# Shaping a nanobody against the Bqt4 APSES domain

The target is the HTH APSES-type domain of bouquet formation protein 4 (Bqt4) from Schizosaccharomyces pombe. The site is a largely helical surface where acidic side chains lie among hydrophobic ones.

Target sequence: EFPDGPATFVRLKCTNPESKVPHFLMRMAKDSSISATSMFRSAFPKATQEEEDLEMRWIRDNLNPIEDKRVAGLWVPPADALALAKDYSMTPFINALLEASSTPSTYATP

Starting nanobody (VHH): DVQLVESGGGLVQPGGSLRLSCAASGFTISDYNMSWFRQAPGKEREFIGAITAGSGRTYYAVSEKGRFTISRDNSKNTLYLQMNSLRPEDTAVYYCAAQRGIFLRLSADRWDYWGQGTLVTVSS

Backbone model:
């Protein structure tokens, strides 16, 4: 639940065999930007903070992150998310997330 | 068998430039994440930067961004480190290393193959 109505998210649950904790991929409903932070943590749950910081800096330097003060983490446009998805082996998940409606039923992808 | 051999180290004046090479044999460097580390006297090995398998993304430690450039030449199976604006603090033994994986792991124990190192001394 979000107290600010304009910050509506679509979430997709993602299970990584290396982690027993579920991970969520996140898309903003308004502009379809995707949390690169969530993608990274889902793909590499055993990464250290230093390793995550290095990747986020790479994204800032080489892709087109979007700043949104209402939410934490690094967000990227769909094209950049798809580029990351190829590198993280997450393309079907990101395609599903981008195709999902902004309703809560997106948790139950087939 | 796998071997990494660094070369190009030596004595250089502050402000100078130096290019290190790391010749690989026994594997194809574009299949591995390749990195440079350095170790100054009395310090732990320090990650400098890396170039990833396949796509060749380059990553740099915050402290070295802007002065150092990592590249590779797949036809020569060789990794390079171009170092500019050298300072006495850059004095260290420089090592190249190789790692399998989709994701770049930074701790030294996650690297499968190491060279013997090449000494860089930055001094007047």
């Amino acid at each position: 639940e979000f107290p600010d109505g304009p910050a509506t998210f679509v979430r997709l649950k993602c299970t990584n065999p290396e982690s027993k904790v579920p991970h969520f991929l996140m898309r903003m409903a308004k502009d379809s930007s995707i949390s690169a932070t969530s993608m990274f943590r889902s793909a590499f749950p055993k990464a250290t903070q230093e390793e995550e910081d290095l990747e986020m800096r790479w994204i800032r330097d080489n892709l087109n992150p979007i700043e949104d003060k209402r939410v934490a983490g690094l967000w990227v446009p769909p094209a950049d998310a798809l580029a990351l998805a190829k590198d993280y082996s997450m393309t079907p998940f990101i395609n599903a997330l981008l195709e999902a409606s902004s309703t809560p039923s997106t948790y139950a992808t087939p | 068998d796998v071997q990494l051999v660094e070369s190009g180290g030596g004595l250089v004046q502050p402000g100078g430039s130096l290019r290190l090479s790391c010749a690989a044999s026994g594997f194809t460097i574009s299949d591995y994440n390749m990195s440079w580390f350095r170790q100054a006297p009395g310090k732990e090995r320090e990650f400098i930067g890396a170039i990833t398998a396949g796509s060749g993304r380059t990553y740099y430690a915050v402290s070295e961004k802007g002065r150092f450039t990592i590249s590779r030449d797949n036809s020569k199976n060789t990794l390079y480190l171009q170092m500019n604006s050298l300072r006495p603090e850059d004095t260290a033994v420089y090592y190249c290393a190789a790692q399998r994986g989709i994701f770049l792991r930074l701790s030294a124990d996650r690297w499968d193959y190491w060279g013997q190192g090449t000494l860089v001394t930055v001094s007047s």

None of these binders has been made or tested; structures and outcomes alike are computed. Numbering runs sequentially along each chain, without an antibody scheme. Each round is compared with the reference, the best design so far.

## CDR3 and the surrounding loops

Problem: Should I prioritize the CDR3 substitution L104I when choosing binders to make?

Solution: Yes, predicted binding rises slightly, and this becomes the reference. The binder's Leu104 only grazes target Glu51 and Leu54, whereas Ile104 rests against Leu54. That fit may outweigh losses nearby: binder Arg105 drops its hydrogen bond to the target's Lys46 backbone, and binder Leu106 leaves target Leu54.

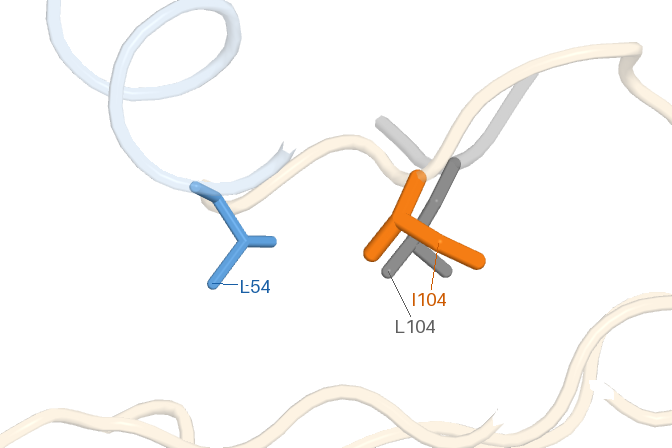
L104I beside target Leu54, with the old side chain gray, the new one orange and the target blue. Here and below, any dashes link polar atoms that lie close in one sampled model; some don't hold up in repeat predictions, and the text doesn't count them.

Problem: Does G54S/G101E/D109S, spanning CDR2 and CDR3, weaken or strengthen binding?

Solution: It strengthens predicted binding, and all three substitutions carry forward. None of these positions touches the target steadily before or after, so the contacts do not explain the gain.

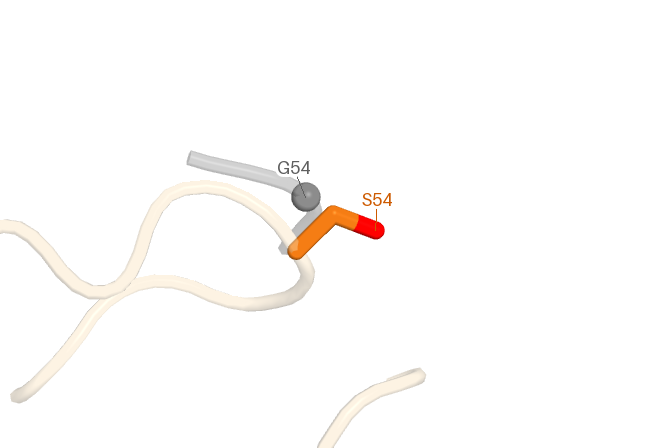
G54S, with no target residue near enough to draw.

## CDR2 and its CDR3 partners

Problem: Is the binder worse than the reference after R57N in CDR2?

Solution: Yes, it is predicted to bind far worse. Binder Arg57 forms salt bridges with target Glu55 and Asp87 and lies against Trp58. The shorter, neutral asparagine keeps only the tryptophan contact. New links from binder Ser55 and Lys65 to target Asp87 and Asp61, respectively, apparently cannot compensate.

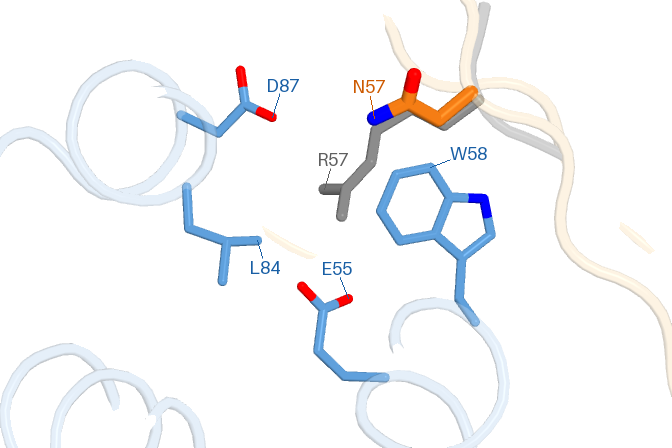
R57N with target Glu55, Trp58, Leu84 and Asp87.

Problem: What is the verdict on R57N/Q99H/I104L: tighter, looser or the same?

Solution: Much looser in the prediction, with no reliable bound arrangement. In the reference, binder Arg57 supplies salt bridges, Ile104 meets target Leu54, and binder Gln99 has no steady contact. R57N is damaging alone, making it the likeliest cause.

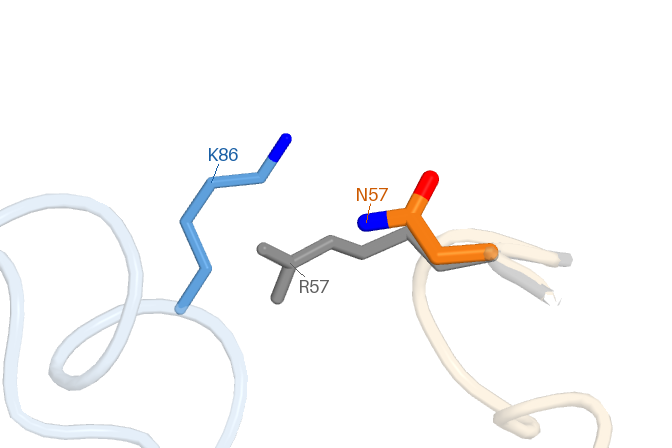
R57N and target Lys86, with the old binder overlaid on the new pose.

Problem: Does T58F/I102Y/L106Q deserve priority?

Solution: No, expected binding falls sharply. Binder position 58 keeps its backbone hydrogen bond to target Trp58, and position 102 still meets target Phe44. Unlike leucine, however, binder Gln106 neither lies against target Glu50 and Glu51 nor bonds to Glu51 through its backbone. It touches target Leu54, which binder Phe47 leaves. This rearrangement may be responsible, though no substitution is isolated.

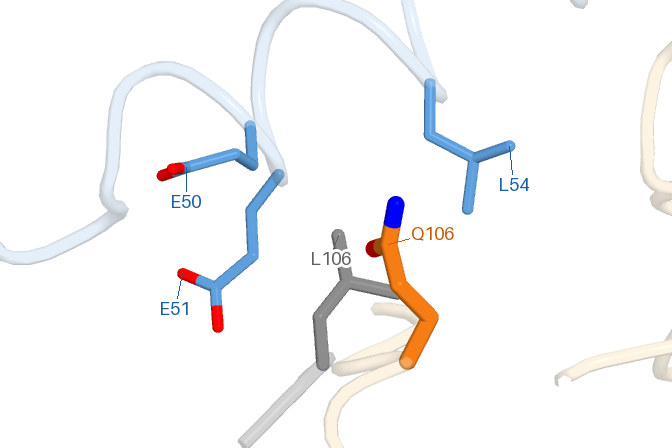
L106Q with target Glu50, Glu51 and Leu54.

Problem: Does T58W in CDR2 strengthen or weaken binding?

Solution: It weakens modelled binding. Threonine and tryptophan make the same backbone hydrogen bond to target Trp58, so the added bulk gains no contact. Why it costs something is unclear.

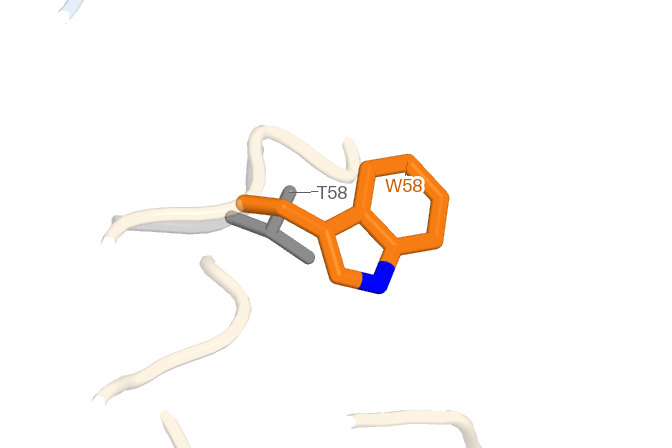
T58W, with no target residue within drawing range.

## Around the target's Glu51

Problem: Does F103K in CDR3 leave a worse binder than the reference?

Solution: Yes, computed binding is worse. Binder Phe103 nestles against target Phe40, Phe44, Ala47 and Glu51. Lysine still reaches the nonpolar residues and forms a salt bridge with Glu51, while binder Arg105 regains its bond to target Lys46. An aromatic ring probably suits this hydrophobic patch better than a flexible, charged chain.

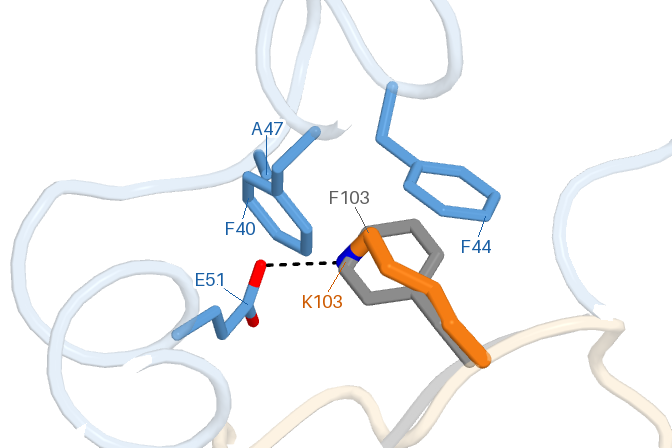
F103K among target Phe40, Phe44, Ala47 and Glu51.

Problem: Is binding tighter, looser or the same with L106R in CDR3?

Solution: Far looser, by prediction. Binder Leu106 sits against target Glu50 and Glu51, its backbone bonded to Glu51; with arginine, the binder cannot be placed with confidence. Despite the acidic neighbors, fit seems to matter more here than opposite charge.

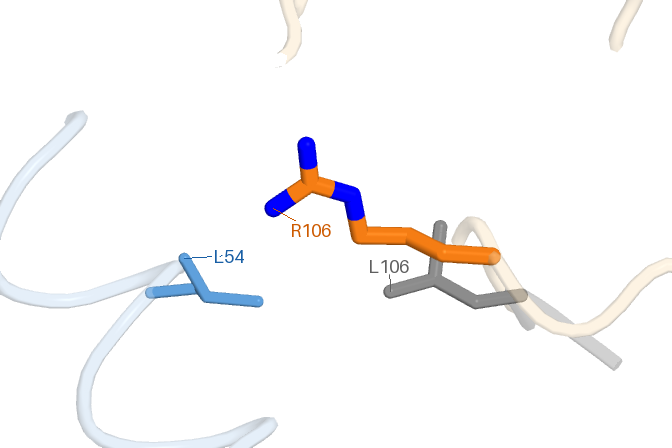
L106R and target Leu54, with the old binder superimposed on the new pose.

## The target's Asp87, Phe44 and Leu54

Problem: Should S55R/I102P move up the queue for synthesis?

Solution: Yes, predicted binding rises slightly, making this the new reference. In CDR2, Ser55 has no steady contact, whereas Arg55 lies against target Asp87 and forms a salt bridge with it. The like charge of nearby target Lys86 may limit the benefit. In CDR3, Pro102 preserves isoleucine's contact with target Phe44. Either substitution could contribute.

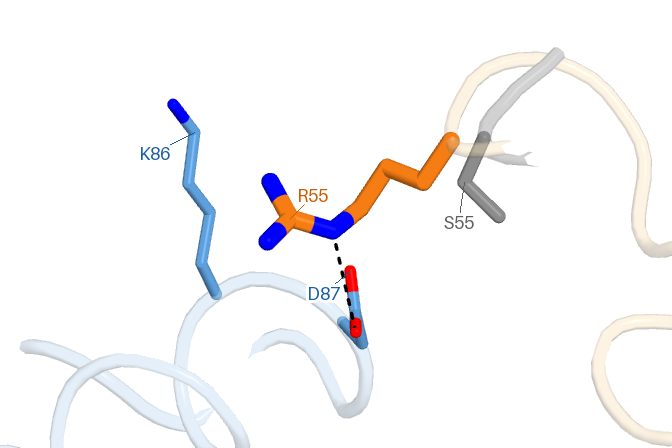
S55R with target Lys86 and Asp87.

Problem: Does R55Y/P102Y/F103L weaken or strengthen binding?

Solution: It weakens predicted binding. Binder Tyr55 lacks the salt bridge to target Asp87, and binder Arg57 stops packing against that aspartate. Binder Tyr102 only brushes target Phe44, while Leu103 keeps the hydrophobic patch but loses target Glu51. Together these losses seem to outweigh a restored bond from binder Arg105 to target Lys46.

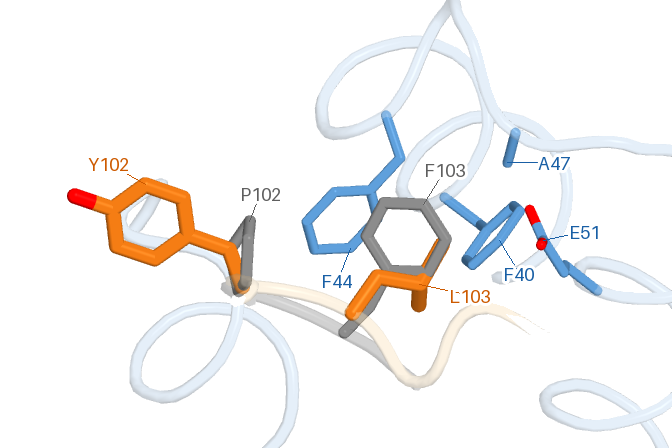
F103L and P102Y with target Phe40, Phe44, Ala47 and Glu51.

Problem: Is the R55Y/I104Y variant a worse binder than the reference?

Solution: Yes, far worse as modelled, and its placement is uncertain. It replaces the binder's Arg55, paired with target Asp87, and its Ile104, seated on target Leu54. Lost charge and crowding are both plausible causes.

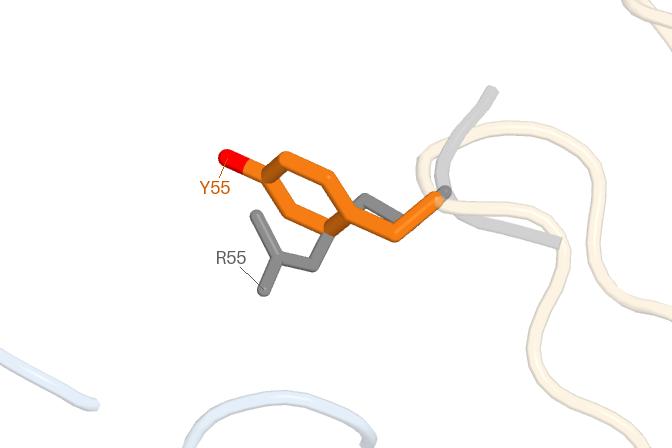
R55Y, with the old binder laid over the new pose and no target residue close enough to show.

Problem: What is the call on S54G/I104P/S107L: tighter, looser or the same?

Solution: Looser, as computed. Binder Pro104 leaves target Leu54 and only skims Glu51. Binder Leu107 loses serine's faint touch on that glutamate, and position 54 still lacks a steady partner. Elsewhere, binder Phe103 and Arg105 gain contacts, but Phe47 and Arg57 lose packing and Thr58 loses its backbone bond. Proline may reshape CDR3, although its effect is not isolated.

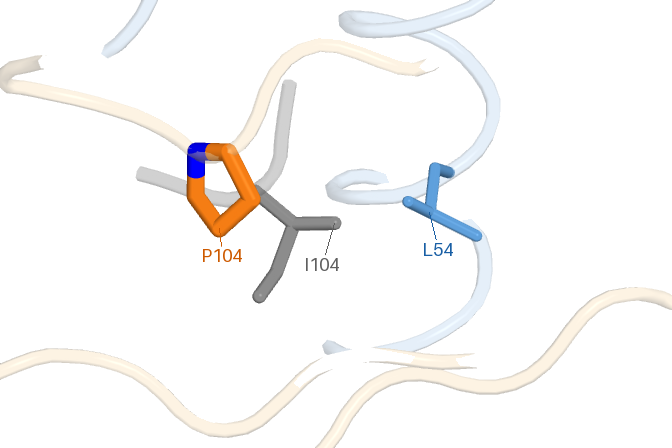
I104P beside target Leu54.

## The periphery and center of the interface

Problem: Should I prioritize I29F in CDR1?

Solution: There is no particular reason to, since predicted binding is about unchanged. Neither side chain touches the target steadily, and the reference stays.

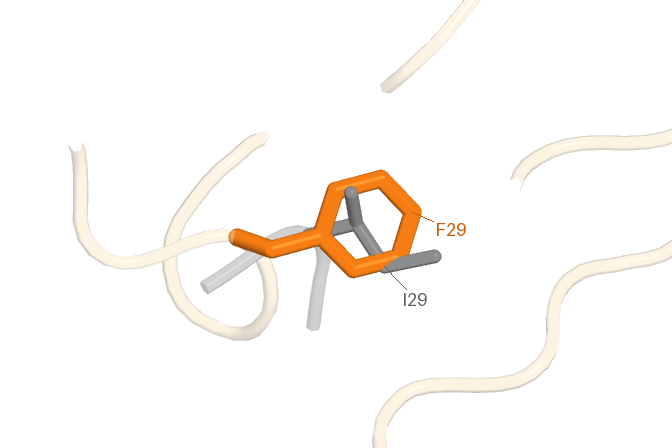
I29F, with no target residue near enough to appear.

Problem: Does D31S/I104V/L106I strengthen or weaken binding?

Solution: Neither; expected binding holds roughly steady, and the reference stands. Position 31 in CDR1 has no lasting contact either way. Binder Val104 still meets target Leu54, and Ile106 keeps leucine's contacts while also reaching that residue. Binder Thr58 loses its backbone bond and Phe103 leaves target Phe40, so gains and losses may cancel.

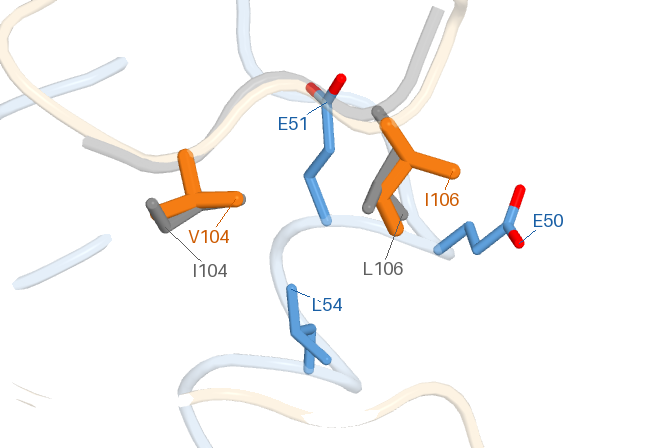
L106I and I104V with target Glu50, Glu51 and Leu54.

Problem: Does R110E in CDR3 make the binder worse than the reference?

Solution: No, it is predicted to bind about the same, and it is not carried forward. Neither residue has a steady target partner, which probably explains why the charge reversal is tolerated.

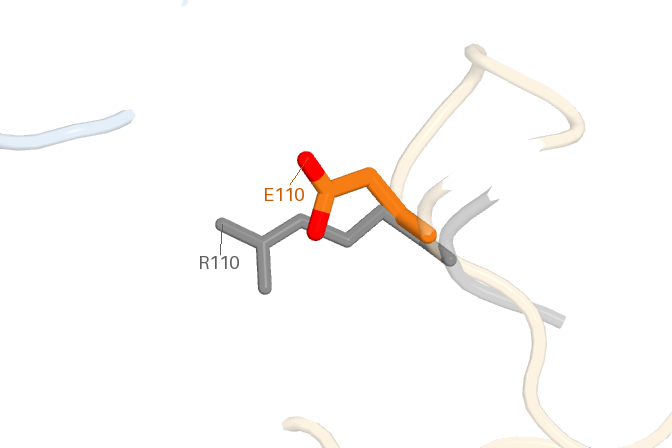
R110E, with no target residue close enough to include.

Problem: Is binding with R55L/R57N/L106E tighter, looser or the same?

Solution: Predicted binding is much looser, with no trustworthy model of the complex. The binder loses the arginines that pair with target Glu55 and Asp87, and gains an acid where Leu106 meets target Glu50 and Glu51. Lost attraction and added repulsion could both contribute.

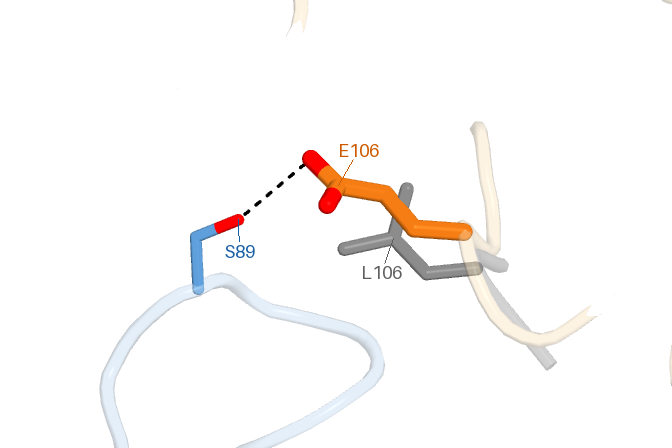
L106E and target Ser89, with the old binder aligned to the new pose.

## The whole interface

The best design comes from the S55R/I102P round and carries G54S/S55R/G101E/I102P/L104I/D109S. It is predicted to bind far better than the start, with a confidently modelled interface.

Final sequence: DVQLVESGGGLVQPGGSLRLSCAASGFTISDYNMSWFRQAPGKEREFIGAITASRGRTYYAVSEKGRFTISRDNSKNTLYLQMNSLRPEDTAVYYCAAQREPFIRLSASRWDYWGQGTLVTVSS

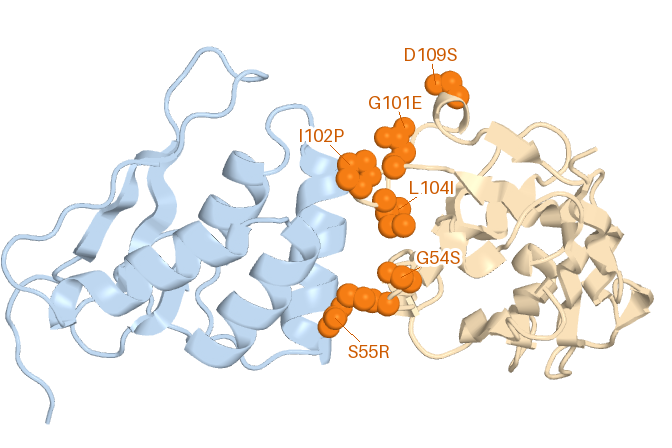
The final complex, with the target pale blue, the binder pale orange and side chains that differ from the start as orange spheres.

The predictions favor positive charge in CDR2 facing target Glu55 and Asp87: arginine at binder position 57 above all, and more tentatively at 55. In CDR3 they favor phenylalanine at 103 for the patch around target Phe40 and Phe44, isoleucine or valine at 104 for target Leu54, and leucine or isoleucine at 106 beside target Glu51.

Binder Phe47, Tyr59, Tyr60, Val62 and Arg105 also carry the modelled interface, though they are never varied, while positions 29 and 110 tolerate the changes tried. The predictions argue against removing the binder's charge at 57, placing a large aromatic at 58 or adding positive charge at 103 or 106. Less certainly, because they come only in combinations, tyrosine or proline at 104 and glutamine or glutamate at 106 are also best avoided.